Scientist: The target is an LTXXQ motif family protein from Methylobacter: MRTSKLATALFLSLFIPIANAEDMAFLLNSTPTERAASQTRFMKTKLNLSQDEVTKIQEINREYAEKIEPVLKGSGISFLKMRDIKAILEQKDDALRSVLTPGQFDVYTNAKDELKQTLQQDLEHRSPL

The starting binder is an antibody Fv, numbered sequentially along each chain: VH: QVQLQESGPGLVKPSETLSLTCTVSGFSISSNSWHWVRQAPGKGLEWLGVITGSGRTAYNTPFTSRLTISVDTSKNQFSLKLSSVTAADTAVYYCARNSDDVLDHWGQGTLVTVSS VL: EIVLTQSPDFQSVTPKEKVTITCRASQSVYSFLHWYQQKPDQSPKLLIKHASTLESGIPSRFSGSGSGTDFTLTINSLEAEDAATYYCQQSFSAPVTFGQGTKLEIK

In silico complex, binder last:
């Protein structure tokens, strides 16, 4: 029963501040470069990426962080933003599927909650850029 | 001051298309999103859909095949067309401004009666 | 789609009394729950946004609380002009939905 539901759950927790605005501040104050770099570091270790794979994954993470940026920080209705970011993340998963082995993609899919936590930790404890 | 005013025919025959326009004054329509909400006589509020200033839409599920919401930024207006109407579509129709995910300004509403 | 259930459907109350109206969501809407007042033959008027934030120009006797699935609108000292129907509305997920309404009458 694994599908895009995991991506939807990650999107909702990233985009809807449940407790306070401080839970979202690390995303709103970050750059797409910082988000992509954190994601690439996590995936390199978690998926045991070769050097050639790191190069490809780095570009995918950069490209999609840049695509998400205007939606994440733009004005608009929250449920429309969530719909748009979900679609972008589904496209990112398709791009990752074309570079990762099926085994690596399964590990990535099952690690999305850990990735979110690592991203939050990296961005909350970094020095201002 | 932001004001919204619905306009259109008050009587529509069954199977025809209900067409309403909301005129926005005191505020640029392109800066916000805009909703249509209706209320059948003696009943509660029913959301129909929303349009952004750039023209993106979302519709309530029962209406996806017969509802069109559009925006005309040059006239500072947005509109509703609901095709194939029946008596069940008799209602007061409201337009409303979206601000921070809330409906902070509403038109006065216009009653549309569907009758032969 | 998210169903909002209000309680009570109807309440007759004496001026100056405290009134509470509840709204329960069929799934979490977090704080994306808003309250509107509608007097007879008038359009709805926003009272409370994001569960607990009072809209500008609304008397301080109105307050809102809750998060997730359970929400409350409170009128601390009812005035005659508060006779109206009250609706909760969620904006967390499309389709946008409203509660069935609570009609408040003054004795």
């Amino acid at each position: 029963m694994r599908t895009s539901k995991l991506a939807t759950a990650l999107f909702l927790s990233l985009f809807i501040p449940i407790a306070n605005a401080e839970d979202m501040a690390f995303l709103l104050n970050s750059t797409p470069t910082e988000r992509a770099a954190s994601q690439t570091r996590f995936m390199k270790t978690k998926l045991n990426l070769s050097q050639d794979e790191v190069t490809k994954i780095q570009e995918i993470n950069r490209e999609y962080a840049e695509k998400i940026e205007p939606v994440l920080k733009g004005s608009g209705i929250s449920f429309l933003k969530m719909r748009d970011i979900k679609a972008i993340l589904e496209q990112k998963d398709d791009a990752l599927r074309s570079v990762l082995t099926p085994g690596q993609f399964d590990v990535y899919t099952n690690a999305k909650d850990e990735l979110k936590q690592t991203l939050q930790q990296d961005l909350e404890h970094r020095s201002p850029l | 001051q932001v004001q919204l005013q619905e306009s259109g025919p008050g009587l529509v025959k069954p199977s025809e298309t209900l067409s309403l326009t909301c005129t926005v004054s005191g505020f640029s329509i392109s800066s916000n999103s805009w909703h249509w909400v209706r209320q059948a006589p003696g009943k509660g509020l029913e959301w129909l859909g929303v349009i952004t200033g750039s023209g993106r839409t979302a519709y309530n599920t029962p209406f996806t095949s017969r509802l069109t919401i559009s925006v005309d930024t040059s006239k500072n207006q947005f509109s509703l067309k609901l095709s194939s109407v029946t008596a069940a579509d008799t209602a007061v129709y409201y337009c409303a401004r979206n601000s921070d995910d809330v409906l902070d300004h509403w038109g006065q509403g216009t009653l549309v009666t569907v009758s032969s | 789609e998210i169903v909002l259930t209000q309680s009570p459907d109807f309440q007759s109350v004496t001026p100056k009394e405290k009134v509470t109206i509840t709204c329960r969501a069929s799934q979490s809407v977090y704080s994306f729950l808003h309250w509107y007042q509608q007097k007879p033959d008038q359009s709805p008027k926003l009272l409370i946004k994001h569960a607990s934030t009072l809209e500008s120009g609304i008397p301080s006797r109105f307050s809102g609380s809750g998060s997730g699935t359970d929400f409350t609108l409170t009128i601390n000292s009812l005035e005659a002009e508060d006779a109206a129907t009250y609706y909760c509305q969620q904006s967390f997920s499309a389709p946008v939905t409203f509660g069935q309404g609570t009609k408040l009458e003054i004795k």

Where does it sit?

Colleague: Mainly on target Ile77, Ser78 and Phe79, where a loop enters a helix, with VL also reaching Ile16 and Ile18. All structures and mutation effects here are inferred from computer predictions, not measured.

Scientist: What happens with alanine in place of VH Thr57, methionine in place of VH Asp101, asparagine in place of VL Ser91 and methionine in place of VL Ala94?

Colleague: That mutant is predicted to bind worse. VH Asp101 hydrogen-bonds to the side chain and backbone of target Ser78, which methionine is unlikely to reproduce. The mutant has no reliable placement, though, so the cause is uncertain.

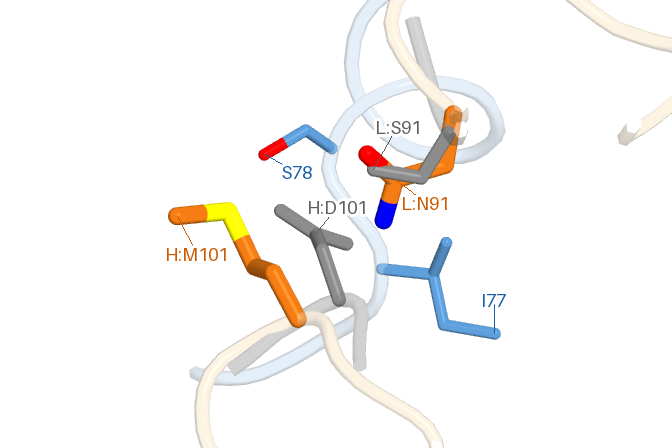
Methionine at VH 101 and asparagine at VL 91 (orange, old side chains gray) beside target Ile77 and Ser78 (blue). Dashes in these pictures mark polar contacts in a single prediction; a bond that most other predictions lack is treated as absent in the text.

Scientist: And in VH, aspartate in place of Asn98 with glutamate in place of Asp101?

Colleague: Predicted binding is worse than at the start. The original residues lie against target Ile77 and Ser78 respectively; the new contacts are unclear. Charge beside a hydrophobic side chain may cost something, as may the longer acid.

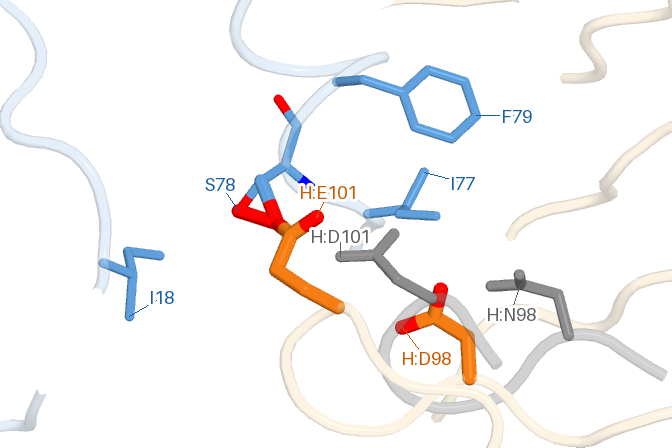
Aspartate at VH 98 and glutamate at VH 101, with target Ile77, Ser78 and Phe79.

Scientist: Still in VH, what about tyrosine in place of Ser33, valine in place of Ala58, proline in place of Asp100 and serine in place of Asp101?

Colleague: It is predicted to bind worse, and its position is unresolved. Tyrosine could crowd target Ile77, which VH Ser33 touches, while the new serine may fall short of target Ser78.

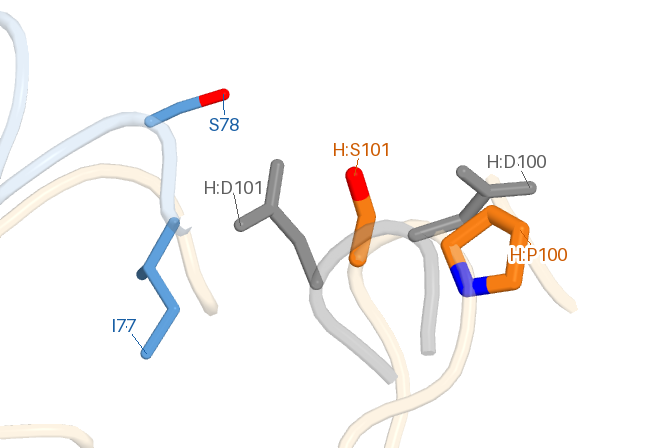
Proline at VH 100 and serine at VH 101, with target Ile77 and Ser78.

Scientist: In VL, what about lysine in place of Ser31 and leucine in place of Phe92?

Colleague: This is predicted to bind far better and becomes the best design so far. The binder shifts: where Phe92 touched target Ile16, leucine nestles against Ala21, Met24 and Met82. VH Asp100 and Asp101 gain backbone hydrogen bonds to target Ser75 and Gly76 respectively. VL 31 makes no lasting contact before or after, so leucine's fit to that nonpolar patch is the likelier explanation, though it isn't isolated. Both mutations carry forward.

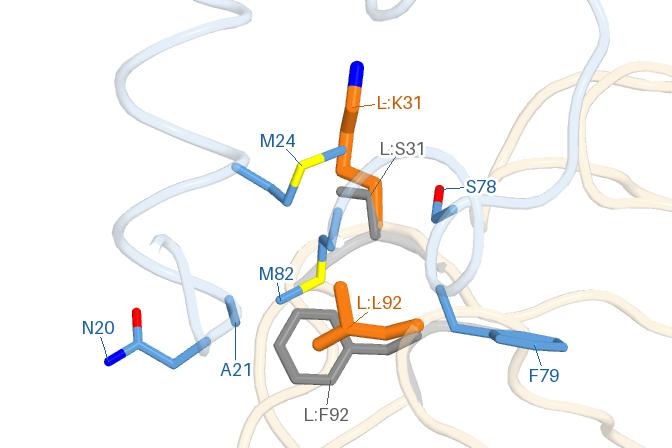
Lysine at VL 31 and leucine at VL 92, with target Ala21, Met24 and Met82.

Scientist: Take threonine in place of VH Asp101 and, in VL, phenylalanine in place of Ser28, leucine in place of Tyr30 and threonine in place of Leu92.

Colleague: Binding is predicted to be far worse, with no dependable arrangement. VL Tyr30 rests on target Ala25 and Leu28 and hydrogen-bonds to Asn29. Leucine lacks its hydroxyl, and threonine at VL 92 offers less nonpolar surface; either could contribute.

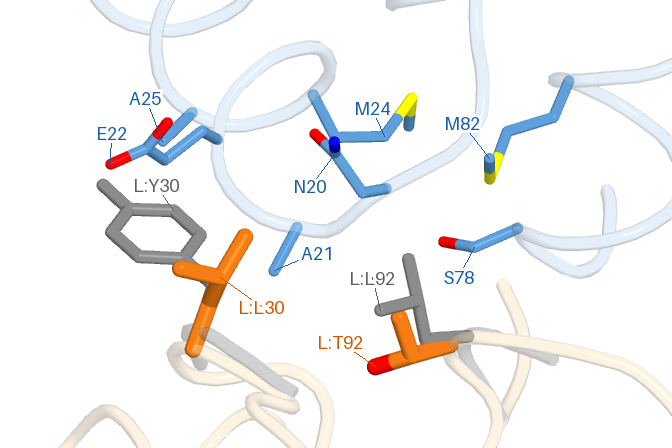
Leucine at VL 30 and threonine at VL 92, with target Ala21, Met24 and Ala25.

Scientist: What about aspartate in place of VL Ser91 and phenylalanine in place of VL Leu92?

Colleague: The pair is predicted to bind far worse. Both positions keep their contacts, with aspartate adding a hydrogen bond to target Ser78 and phenylalanine reaching Asn20. However, VH Asp100 loses its bond to target Ser75, and VH Asp101 its packing against Ile77. Added bulk or a partly buried charge may outweigh the local gains.

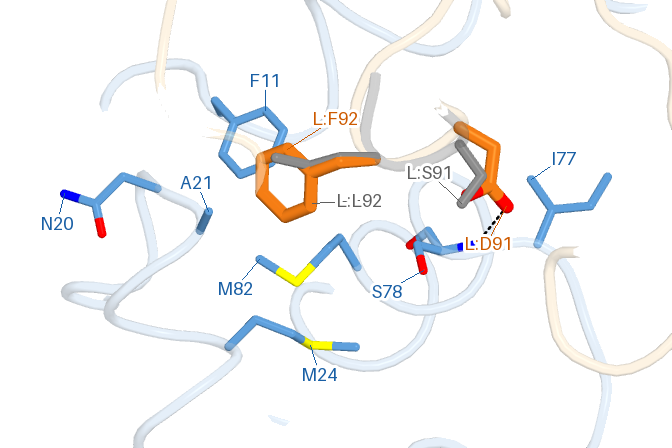
Aspartate at VL 91 and phenylalanine at VL 92, with target Asn20, Met24 and Ser78.

Scientist: And leucine in place of VL Ser28 with glycine in place of VL Leu92?

Colleague: Far worse binding is predicted. The new leucine reaches target Glu22, but glycine only grazes Ala21 and Met82, and VL Ser91 loses its backbone bond to target Phe79. Removing the side chain probably leaves the nonpolar patch underfilled.

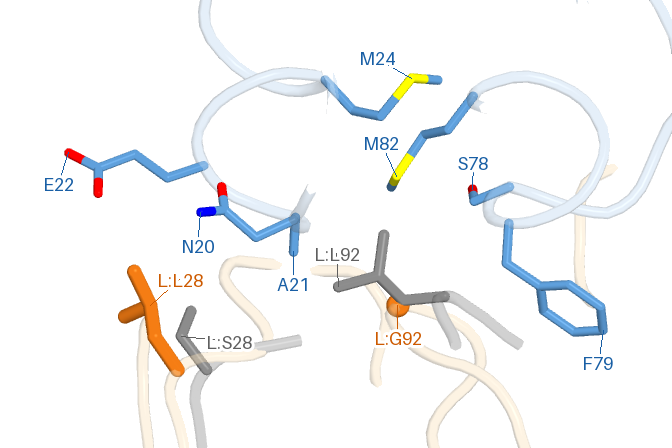
Leucine at VL 28 and glycine at VL 92, with target Ala21, Glu22 and Met82.

Scientist: Suppose VH has glutamate in place of Asn98, arginine in place of Asp100 and serine in place of Asp101, with histidine in place of VL Ala94.

Colleague: That mutant is predicted to bind far worse and cannot be placed reliably. It alters both the VH loop holding target Ser75 through Ser78 and a small VL residue against Phe79, so no single cause stands out.

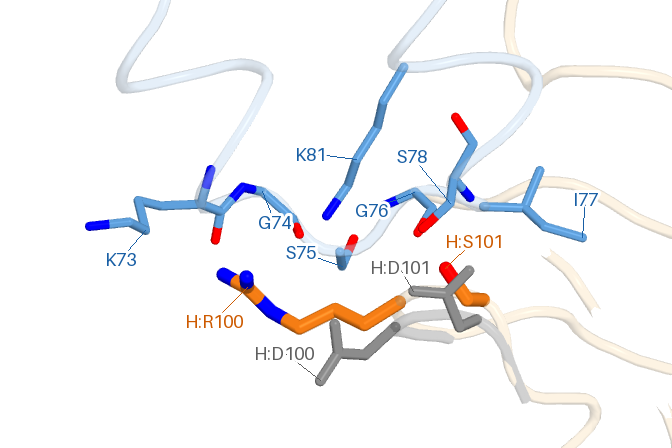
Arginine at VH 100 and serine at VH 101, with target Ser75 through Ser78.

Scientist: What about tyrosine in place of VH Thr57, phenylalanine in place of VH Asp101, tyrosine in place of VL Phe32 and phenylalanine in place of VL Leu92?

Colleague: The prediction is far worse binding, with no trustworthy new contacts. Every replacement is larger, so crowding is plausible, particularly around target Ser78, which VH Asp101 and VL Phe32 both touch.

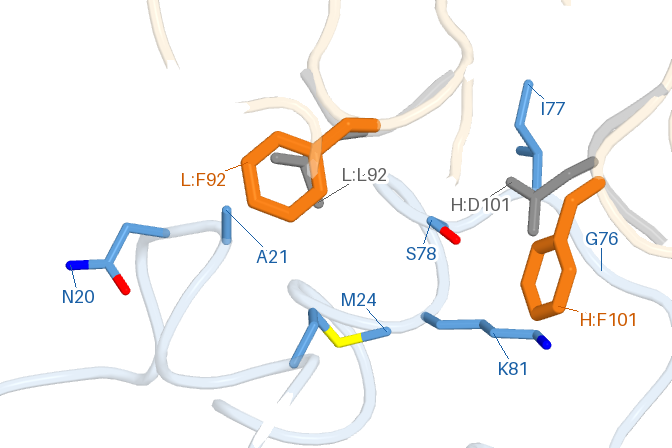
Phenylalanines at VH 101 and VL 92, with target Met24, Ile77 and Ser78.

Scientist: And glycine in place of VH Arg56 with aspartate in place of VL Ser91?

Colleague: Together they are predicted to bind far worse. Glycine cannot keep arginine's salt bridge to target Asp84, and aspartate brings charge to a position beside Ile77. With the geometry uncertain, I can't apportion the effect.

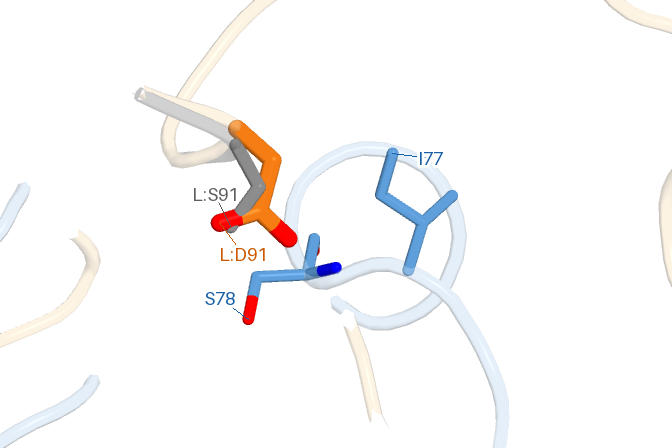
Aspartate at VL 91, with target Ile77 and Ser78.

Scientist: How about isoleucine in place of VH Asn98 and tyrosine in place of VH Asp101?

Colleague: Predicted binding is far worse, and no clear placement emerges. Isoleucine might seem suited to target Ile77, but tyrosine probably cannot copy aspartate's compact hydrogen bonding to Ser78.

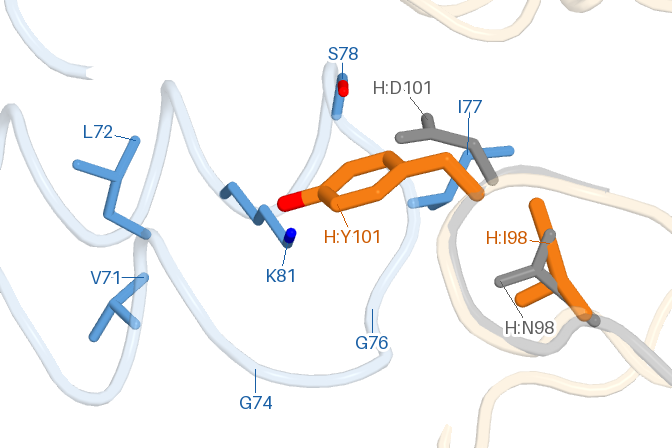
Isoleucine at VH 98 and tyrosine at VH 101, with target Gly76, Ile77 and Ser78.

Scientist: What about just arginine in place of VH Asp100 and serine in place of VH Asp101?

Colleague: This is predicted to bind far worse, with its contacts unresolved. The aspartates bond to target Ser75 and Gly76 through their backbones, but replacing them could still reshape the loop, besides changing its charge and its hold on target Ser78.

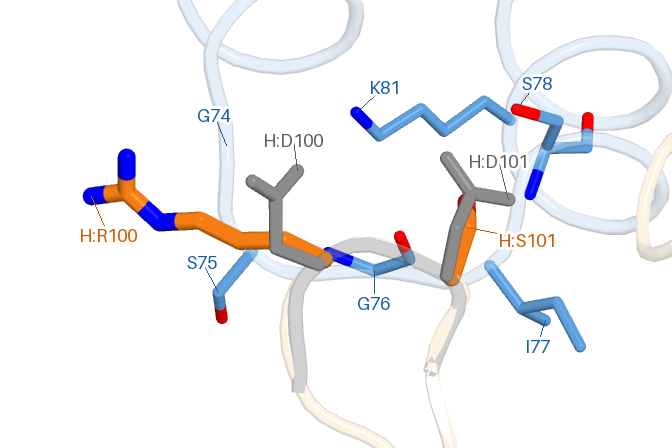
Arginine at VH 100 and serine at VH 101, with target Ser75, Ser78 and Lys81.

Scientist: And threonine in place of VL Ser28 with glycine in place of VL Ser93?

Colleague: The mutant is predicted to bind far worse. These positions only brush target Ala21 and Phe79, before and after, so their own contacts don't explain it. The effect may be indirect: VH Asp100 and VL Tyr30 lose hydrogen bonds to target Ser75 and Asn29, despite some new packing.

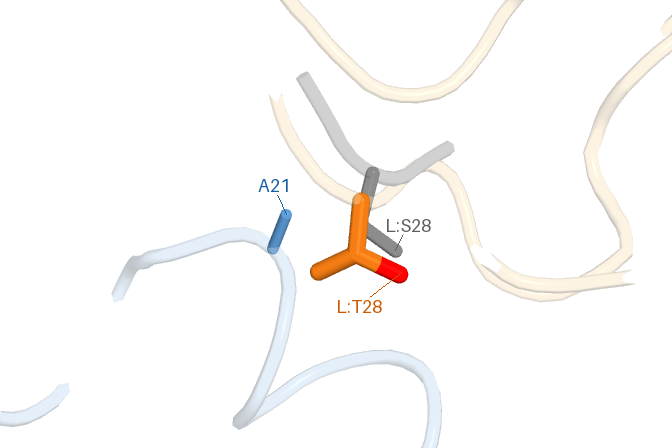
Threonine at VL 28, with target Ala21.

Scientist: What about glutamine in place of VH Ser33, histidine in place of VH Arg56, phenylalanine in place of VL Ser93 and proline in place of VL Ala94?

Colleague: It is predicted to bind better, so all four carry forward in the best design so far. Both serines made only glancing contact. Now glutamine lies against target Gly76 and hydrogen-bonds to the Ile77 backbone, while phenylalanine meets Asn20 and Met82. Proline keeps alanine's contact with target Phe79. The added reach may outweigh losing the salt bridge to target Asp84, as histidine makes no stable contact.

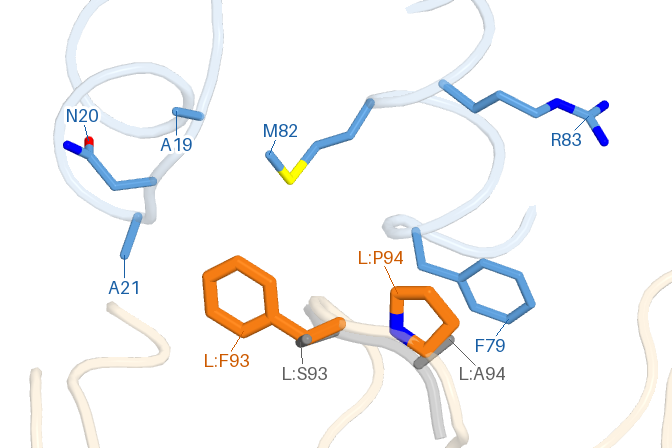
Phenylalanine at VL 93 and proline at VL 94, with target Asn20, Phe79 and Met82.

Scientist: And serine in place of VH Asn98 with asparagine in place of VH Asp101?

Colleague: Far worse binding is predicted. Asparagine preserves the hydrogen bonds to target Ser78, so those alone aren't enough. Serine still touches target Ile77 but lacks the bond to Ser75, and VL Tyr30 loses its bond to target Asn29. Those losses or the missing charge could be responsible.

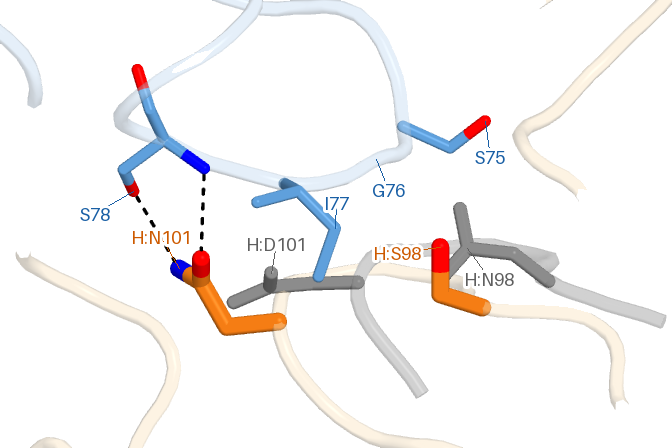
Serine at VH 98 and asparagine at VH 101, with target Ser75 through Ser78.

Scientist: Which design is best overall?

Colleague: The one with VH Gln33 and His56 and VL Lys31, Leu92, Phe93 and Pro94. Its interface is confidently modelled, and it is predicted to bind far better than the start: VH: QVQLQESGPGLVKPSETLSLTCTVSGFSISSNQWHWVRQAPGKGLEWLGVITGSGHTAYNTPFTSRLTISVDTSKNQFSLKLSSVTAADTAVYYCARNSDDVLDHWGQGTLVTVSS VL: EIVLTQSPDFQSVTPKEKVTITCRASQSVYKFLHWYQQKPDQSPKLLIKHASTLESGIPSRFSGSGSGTDFTLTINSLEAEDAATYYCQQSLFPPVTFGQGTKLEIK

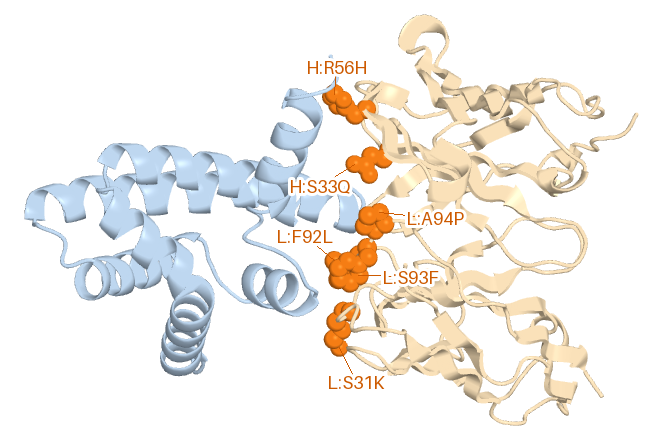
The final complex, with target pale blue, binder pale orange and mutated side chains as orange spheres.

Scientist: So what does this target want from a binder?

Colleague: The predictions favor hydrogen bonding along target Ser75 through Ser78, supplied by VH Gln33, Asn98, Asp101 and the Asp100 backbone. They favor nonpolar packing around target Phe79, from VH Trp47 and Ala58 and VL Pro94 and Val96, and against target Met82, from VL Leu92 and Phe93. The aromatic VL Tyr30 and Phe32 cover the target helix from Met24 to Asn29, while small, neutral VL Ser91 bonds to the target's Phe79 backbone.

They disfavor mutants that replace VH Asn98 or Asp101, put aspartate at VL 91, or exchange VL Leu92 for glycine, threonine or phenylalanine. Every mutation came with others, so these preferences at single positions remain inferences.